# Shaping a minibinder against dihydrofolate reductase

The starting design is a 67-residue minibinder that rests two of its helices against a bacterial dihydrofolate reductase.

Target: MGKKFNYRAIAAMAENRVIGNHNTIPWHLPEDFKWFKKTTMGQTLLMGRKTFDSIGRPLPGRQTIILSRNQLSIPNTQTVNTIESIESVATCDTIWIAGGAEIYQLMLPKCSDLYLTRVHQRPVGDTFFPEFENHFELATVIESNAEFSIEHWKKS

Starting binder: MSEEFYKKLYEFLLEQADGDEEQAKRYLRILRRFFEVSGVKLTIEELKEIPEVYLDDFVAYLVAGQN

In silico complex, binder last:
């Protein structure tokens, strides 16, 4: 029997769909950072090569899988060059998609769940979250306050 | 932020990287960009005192979704 995997995206976006500006986030929301860390700790993360290169090393306590068309050996990570290869190296049944924008665009069709922080700002930005609303339904609001809301969306 | 602030920040980052200058410079660029883009001012003391902040996690959070 084949092992079943679940793909889940985690992201934060502003009201104008901005997710970044000049390769960083244009807000400071410590509780969203805590949510990201808590949610991904102990999990398998998928990220793009550019995102990993920015960090320079794997995240503590998590498996880092890098999706890159270039075959590179990077210590303490697993690199795959096809979507089909992700499951062969994953140590968890759930694969968390942590970005970047190109990786979200590529992987959202495989995701059963999207955990999306709605940041209550409209900052200047150059990077945007892809369209998802036609393929997902809002299931619940996990947390909401004046600065942000954390939403759970399920593939419809 | 002043250049004196960034000099002190680099020293902190270098300590956290166990002397790895390439890693410290990488994080300095990311944090400097974050301060410039967000307009947020954090002191080094505030960075050290955030109970759940590990630099790797914070840097990853800052760049997650980029690219």
């Amino acid at each position: 029997m084949g092992k079943k995997f679940n793909y889940r995206a985690i992201a934060a976006m502003a009201e104008n769909r901005v997710i970044g500006n000049h390769n960083t986030i244009p807000w400071h929301l410590p509780e969203d950072f805590k949510w990201f860390k808590k949610t991904t700790m102990g999990q398998t993360l998928l990220m793009g090569r550019k995102t990993f290169d920015s960090i320079g090393r794997p995240l503590p306590g998590r498996q880092t899988i890098i999706l890159s068309r270039n075959q590179l050996s990077i210590p303490n990570t697993q690199t795959v060059n096809t979507i089909e290869s992700i499951e062969s190296v994953a140590t968890c049944d759930t694969i968390w998609i942590a970005g970047g924008a190109e990786i979200y665009q590529l992987m959202l069709p495989k995701c059963s769940d999207l955990y999306l922080t709605r940041v209550h700002q409209r900052p200047v930005g150059d990077t945007f979250f892809p369209e998802f609303e036609n393929h997902f339904e809002l299931a619940t609001v996990i947390e909401s306050n004046a600065e942000f809301s954390i939403e759970h969306w399920k593939k419809s | 932020m002043s250049e004196e602030f960034y000099k002190k920040l680099y020293e902190f980052l270098l300590e956290q990287a166990d002397g790895d200058e390439e890693q410290a410079k990488r994080y300095l660029r990311i944090l400097r960009r974050f301060f410039e883009v967000s307009g947020v001012k954090l002191t080094i003391e505030e960075l050290k005192e955030i109970p759940e902040v590990y630099l790797d996690d914070f840097v990853a959070y800052l760049v997650a979704g980029q690219n």

The binder's helix 2 touches the target's Asn21–His28 loop and Asp53–Arg57 stretch. Helix 4 lies against target Phe33, Phe36 and Ile55, with binder Asp56 and Asp57 forming salt bridges, and the tail reaches target Ile19 and Ala101. All structures, and all verdicts on binding, are computed rather than measured. Each variant makes one change to the running best.

## V53D

What happens when binder Val53, in the loop before helix 4, becomes aspartate? The variant ranks better and becomes the running best, so Asp53 carries forward. Neither side chain steadily touches the target. Binder Ala64 gains contact with target Phe36 while Tyr54 and Leu62 each lose an interaction, leaving no clear explanation.

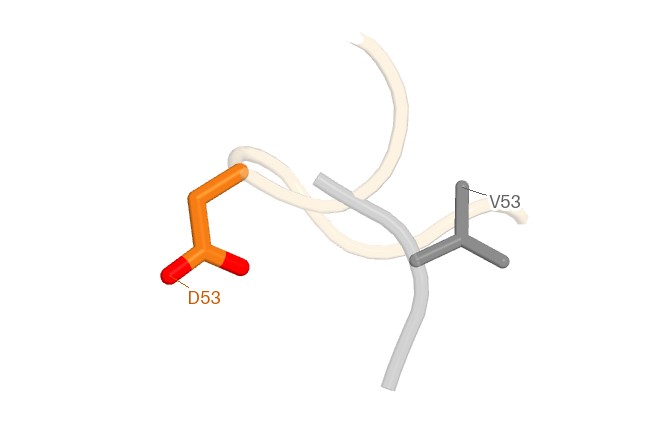
V53D, with the old side chain in gray and the new in orange; target residues, blue in close-ups, are too distant to appear. Each close-up shows one of several predicted models, with close polar atoms joined by dashes; only those that persist from model to model count as bonds in the text.

## F34I

Can isoleucine stand in for Phe34 in the binder's helix 2? It ranks far worse. Phenylalanine packs against target His28, whereas the variant cannot be placed with confidence. A shorter, branched side chain may lack the ring's reach and flat surface.

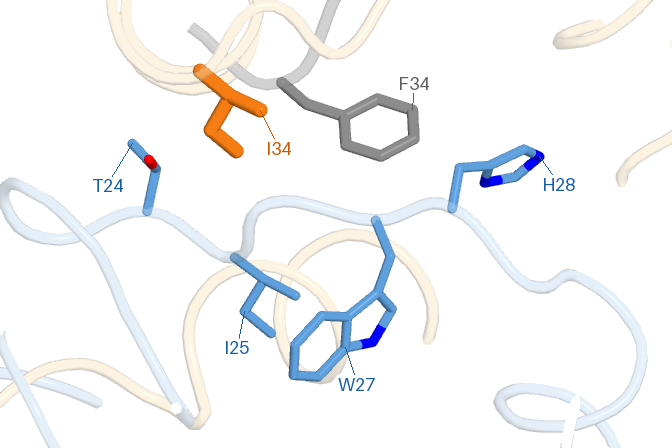
F34I beside target Thr24, Ile25, Trp27 and His28.

## R26Y

How does tyrosine fare in place of binder Arg26, also in helix 2? Predicted affinity decreases sharply. Arginine hydrogen-bonds to the backbone of target Asp53 and lies along Ser54, Ile55 and Gly56. Tyrosine yields no reliable pose, perhaps because its rigid ring cannot mimic that long, flexible donor.

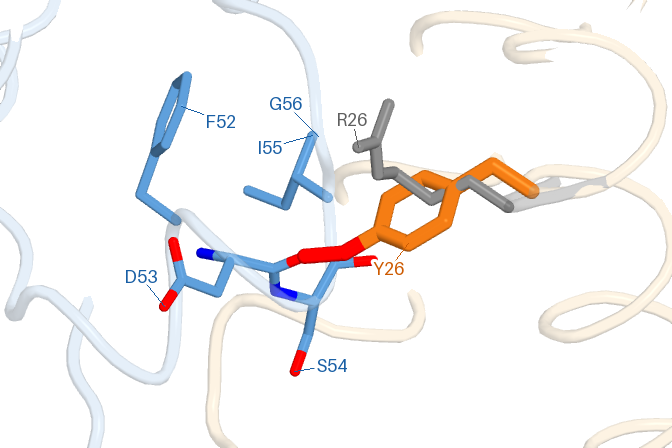
R26Y near target residues Phe52 through Gly56.

## L62M

What does methionine do at Leu62, in the binder's helix 4? The variant ranks far worse. Both residues pack against target Ile25, and methionine adds a backbone hydrogen bond to it. Binder Asp56 and Ala64 lose packing, but the contacts hardly account for so large a drop.

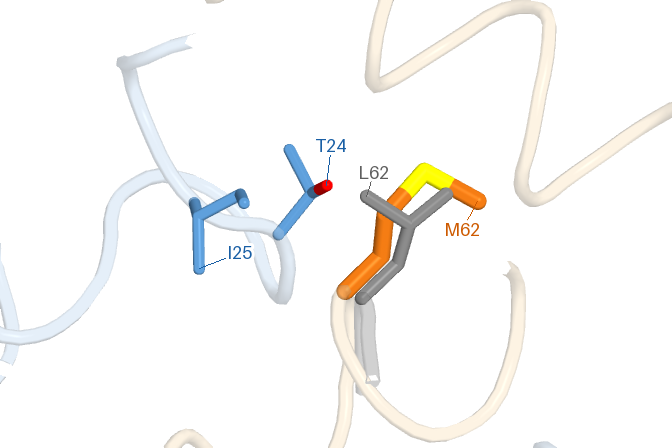
L62M next to target Thr24 and Ile25.

## L62F

And phenylalanine at the same binder position? Predicted affinity again decreases steeply. The ring retains leucine's contact with target Ile25 and gains the same backbone bond as methionine. Since all three are hydrophobic, leucine's particular shape may be what matters.

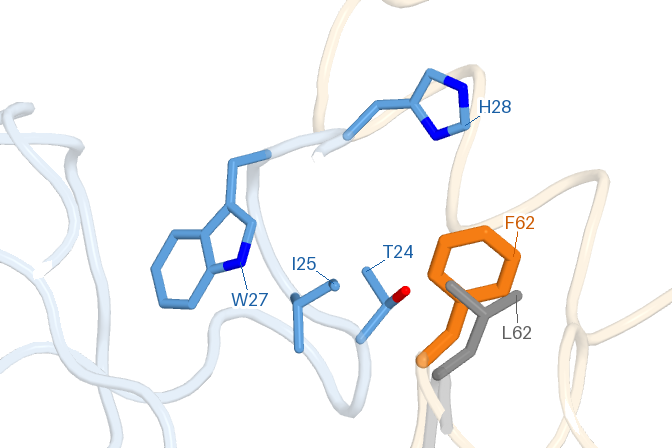
L62F with target Thr24, Ile25, Trp27 and His28.

## G65L

What follows from putting leucine at Gly65, the end of the binder's helix 4? It ranks worse. Glycine's backbone hydrogen bond with target Ala101 disappears, and leucine merely grazes Ile10, Phe36, Tyr104 and others. Binder Gln66 also loses its bonds to target Ile19 and Thr51, suggesting that the bulk displaces the tail.

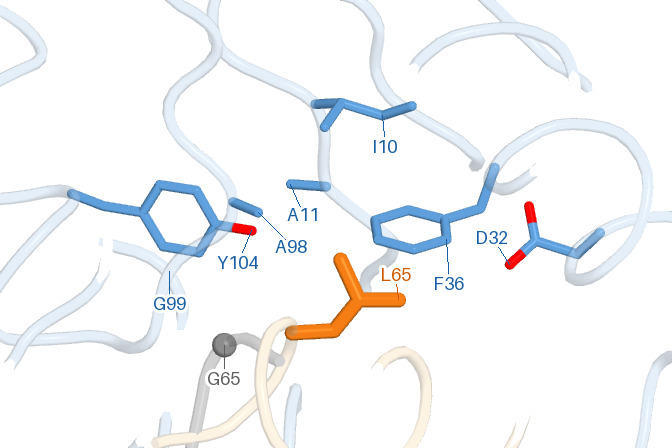
G65L among target residues including Ile10, Phe36, Ala98 and Tyr104.

## G65P

How about proline for binder Gly65? Predicted affinity is essentially unchanged, and glycine stays. Proline preserves the backbone bond with target Ala101 and adds packing against Ile19. Its compact ring apparently fits where leucine does not.

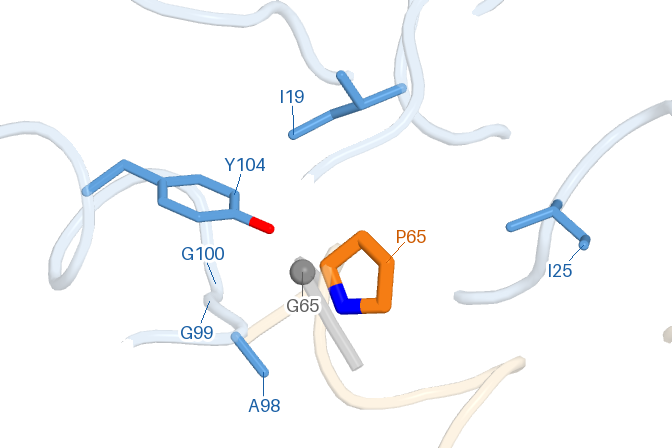
G65P near target Ile19, Ile25, Ala98 and Tyr104.

## Y27Q

What if Tyr27, in the binder's helix 2, becomes glutamine? The variant ranks worse. Tyrosine only brushes target Ile55 and Arg57, but glutamine makes no lasting contact at all. Even light cover from a ring may be useful here.

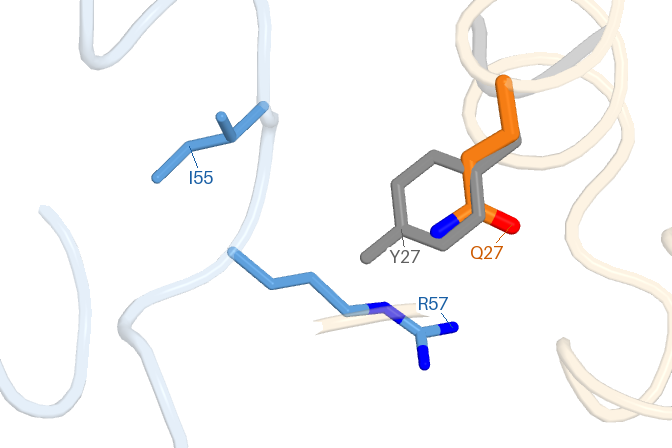
Y27Q opposite target Ile55 and Arg57.

## Y61M

How does the binder's helix 4 respond to methionine in place of Tyr61? The ranking holds about level, and tyrosine stays. Methionine gives up the hydrogen bond to target Asp32 and packing on Ile25 and Asp32, but still meets Phe33 and Phe36. Hydrophobic contact with those rings may be the main requirement, though new helix 2 contacts could compensate.

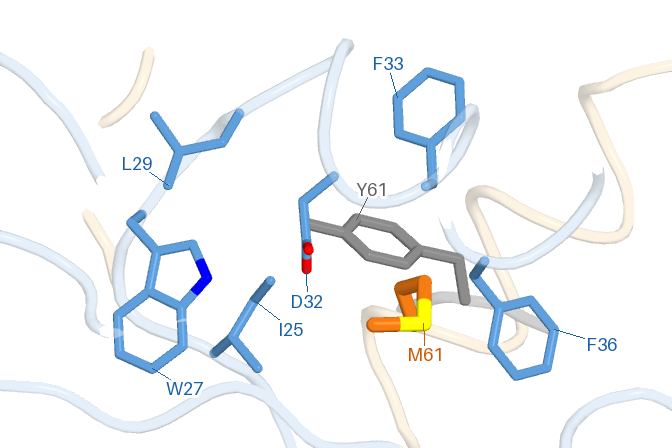
Y61M amid target residues including Ile25, Asp32, Phe33 and Phe36.

## Y27F

What is the effect of removing just the hydroxyl from binder Tyr27? Predicted affinity decreases. Phenylalanine skims target Ile55 and Arg57 as tyrosine does, so its contacts offer little explanation. Together with the glutamine variant, this suggests that both ring and hydroxyl contribute.

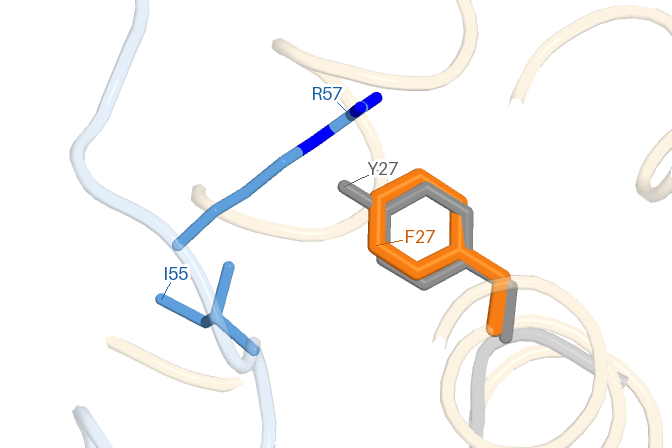
Y27F alongside target Ile55 and Arg57.

## Q66Y

Does tyrosine suit the place of Gln66 in the binder's tail? It ranks worse. Glutamine hydrogen-bonds to the backbone of target Ile19 and, through its own backbone, to Thr51. Tyrosine trades both for a bond to Asn23's backbone and packing on Thr127. The ring may be too bulky for the original arrangement.

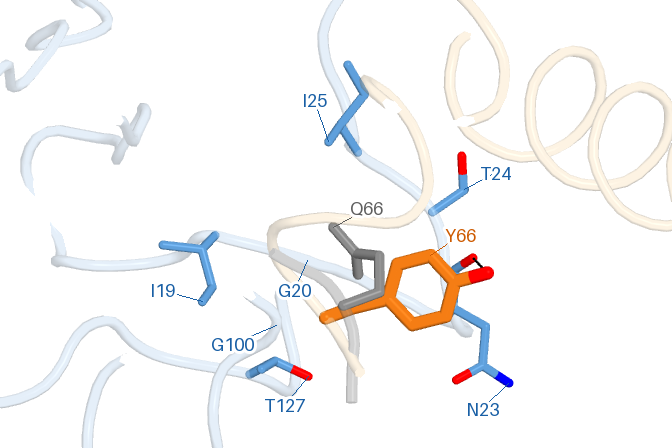
Q66Y with target residues including Ile19, Asn23, Thr24 and Thr127.

## V37Y

What comes of swapping Val37, in the binder's helix 2, for tyrosine? Predicted affinity decreases. Valine nestles against target His22, Thr24 and Pro26, while tyrosine loses Pro26. A small hydrophobic side chain seems to match this loop more closely.

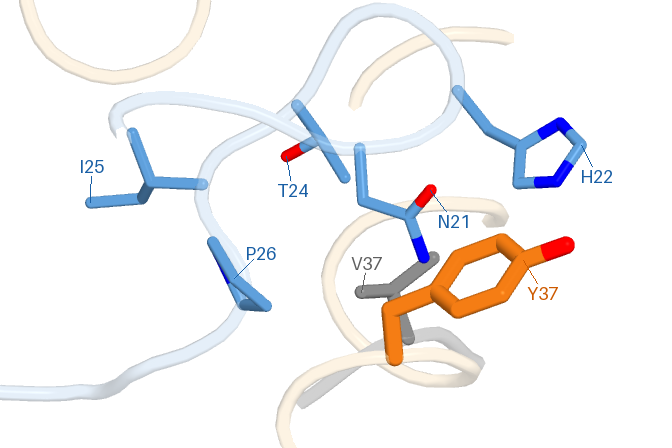
V37Y against target residues Asn21 through Pro26.

## R26N

Can asparagine do the work of binder Arg26? The variant ranks worse. Asparagine bonds to the backbone of target Ser54 instead of Asp53 and loses arginine's packing along Ser54–Gly56. Binder Gln23 also lets go of target Ile55's backbone. As with tyrosine, hydrogen-bonding ability seems insufficient without arginine's reach or charge.

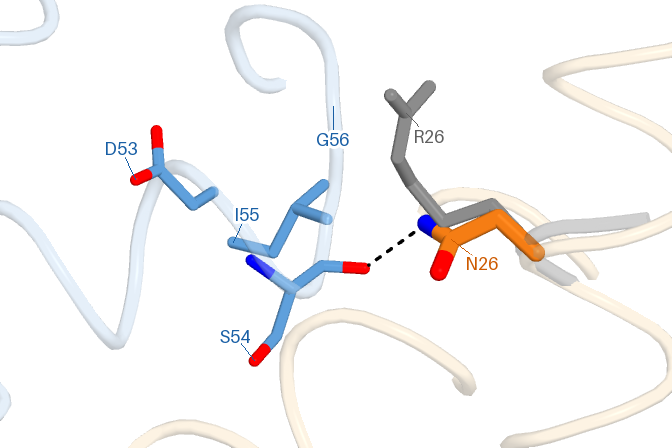
R26N beside target residues Asp53 through Gly56.

## Q66E

What happens when binder Gln66 becomes its charged counterpart, glutamate? Predicted affinity increases, and Glu66 joins Asp53 in the running best. It gives up the bonds to target Ile19 and Thr51 and packing on Thr24, but hydrogen-bonds to Ser54 and forms a backbone bond with Ala101. Binder Arg33 also gains a bond to target Asn23's backbone. A carboxylate is a good acceptor for serine's hydroxyl, which may help anchor the tail.

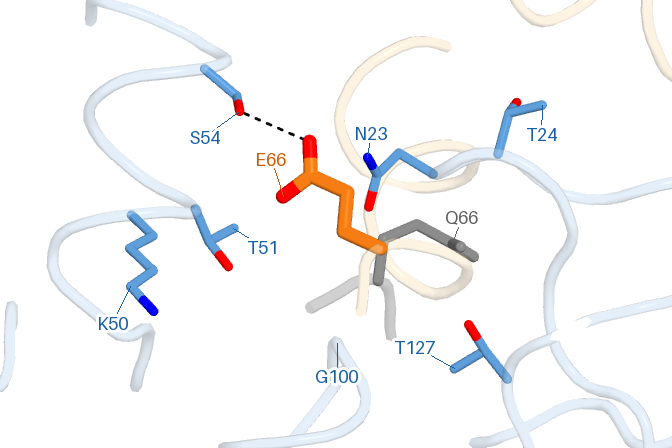
Q66E among target residues including Asn23, Lys50, Thr51 and Ser54.

## A60F

How does phenylalanine behave at Ala60, in the binder's helix 4? It ranks far worse. Alanine packs against target Phe36 and Leu59, and the ring adds Met47, Thr51, Ile55 and Ala98. However, binder Val63 loses target Thr51 and Ile55, and Glu66 loses its bond to Ser54. The added bulk probably pushes neighbors out of place.

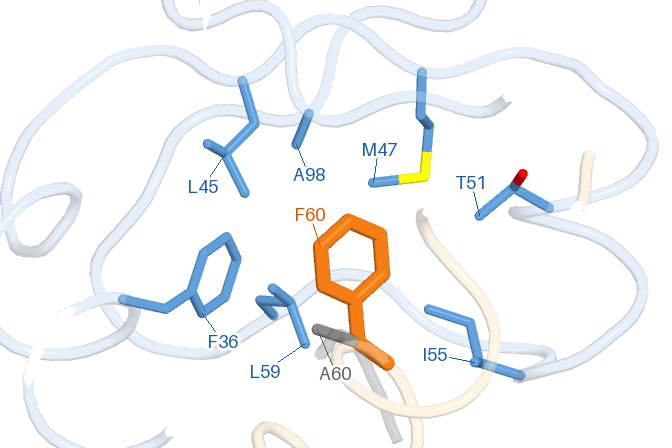
A60F surrounded by target residues including Phe36, Met47, Ile55 and Leu59.

## F34V

What about valine at binder Phe34? The predicted decrease in affinity is large. Phenylalanine now packs on target Ile25 and His28, whereas valine meets only Thr24, and binder Val37 loses its hold on target Thr24 and Pro26. Like isoleucine, valine appears unable to span the ring's space.

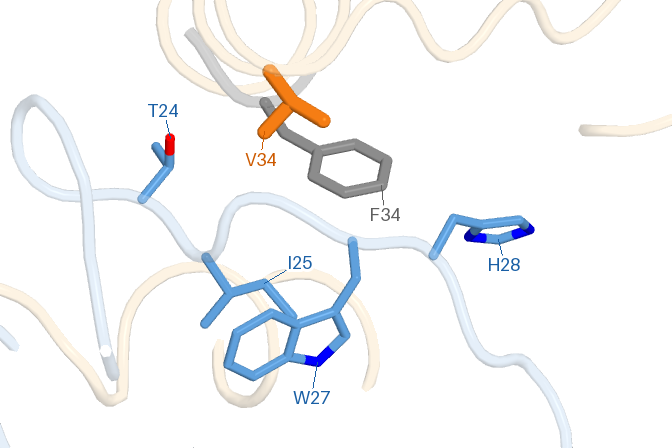
F34V near target Thr24, Ile25, Trp27 and His28.

## A64I

How does isoleucine compare with Ala64 in the binder's helix 4? The variant ranks worse. Alanine lightly touches target Ile19, Ala98–Ala101 and Tyr104. Isoleucine packs on Phe36, Met47, Thr51 and Ala98 and makes a backbone bond with Gly100. Yet helix 2 loses contacts, and binder Glu66 approaches target Asp126, another negative charge. Filling this space seems to disturb the wider fit.

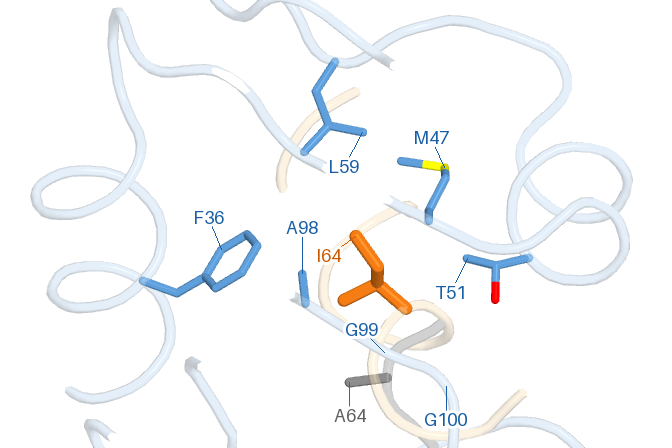
A64I with target residues including Phe36, Met47, Thr51 and Ala98.

## What this target wants

The best design overall carries V53D and Q66E. It ranks far better than the start, and its interface is predicted with confidence.

Final binder: MSEEFYKKLYEFLLEQADGDEEQAKRYLRILRRFFEVSGVKLTIEELKEIPEDYLDDFVAYLVAGEN

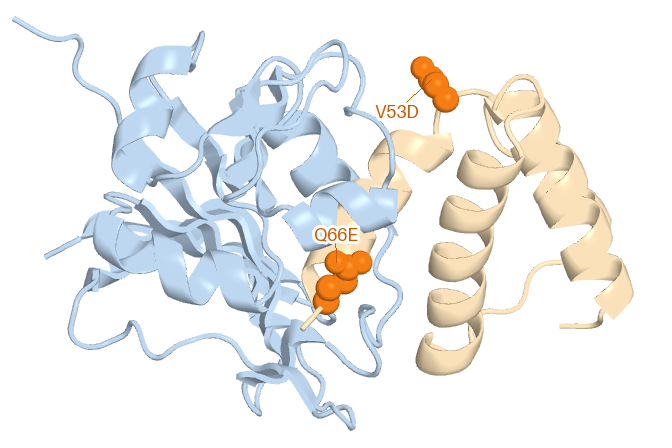
The final complex, with the target in pale blue, the binder in pale orange and the changed side chains as orange spheres.

On the binder's helix 2, the predictions favor Arg26 reaching the backbone of target Asp53, and Tyr27, which in the final model packs on target Ile55 and hydrogen-bonds to Arg57. Against the target's Asn21–His28 loop, they favor an aromatic ring at binder position 34 and a compact valine at 37.

On helix 4, they favor leucine at 62 against target Ile25, and either tyrosine or methionine at 61 against target Phe33 and Phe36. Binder Asp56 and Asp57 retain salt bridges to target Arg57, Lys37 and Arg62, though neither was varied. Glutamate is preferred at binder position 66, bonding to target Ser54, and aspartate at 53, for reasons the contacts leave open.

The predictions argue against shrinking binder Arg26 or Phe34, and against bulk at positions 37, 60, 64, 65 and 66. Alanine suits 60 and 64, and glycine or proline suits 65: in this part of the interface, a larger side chain can touch more of the target and still rank worse.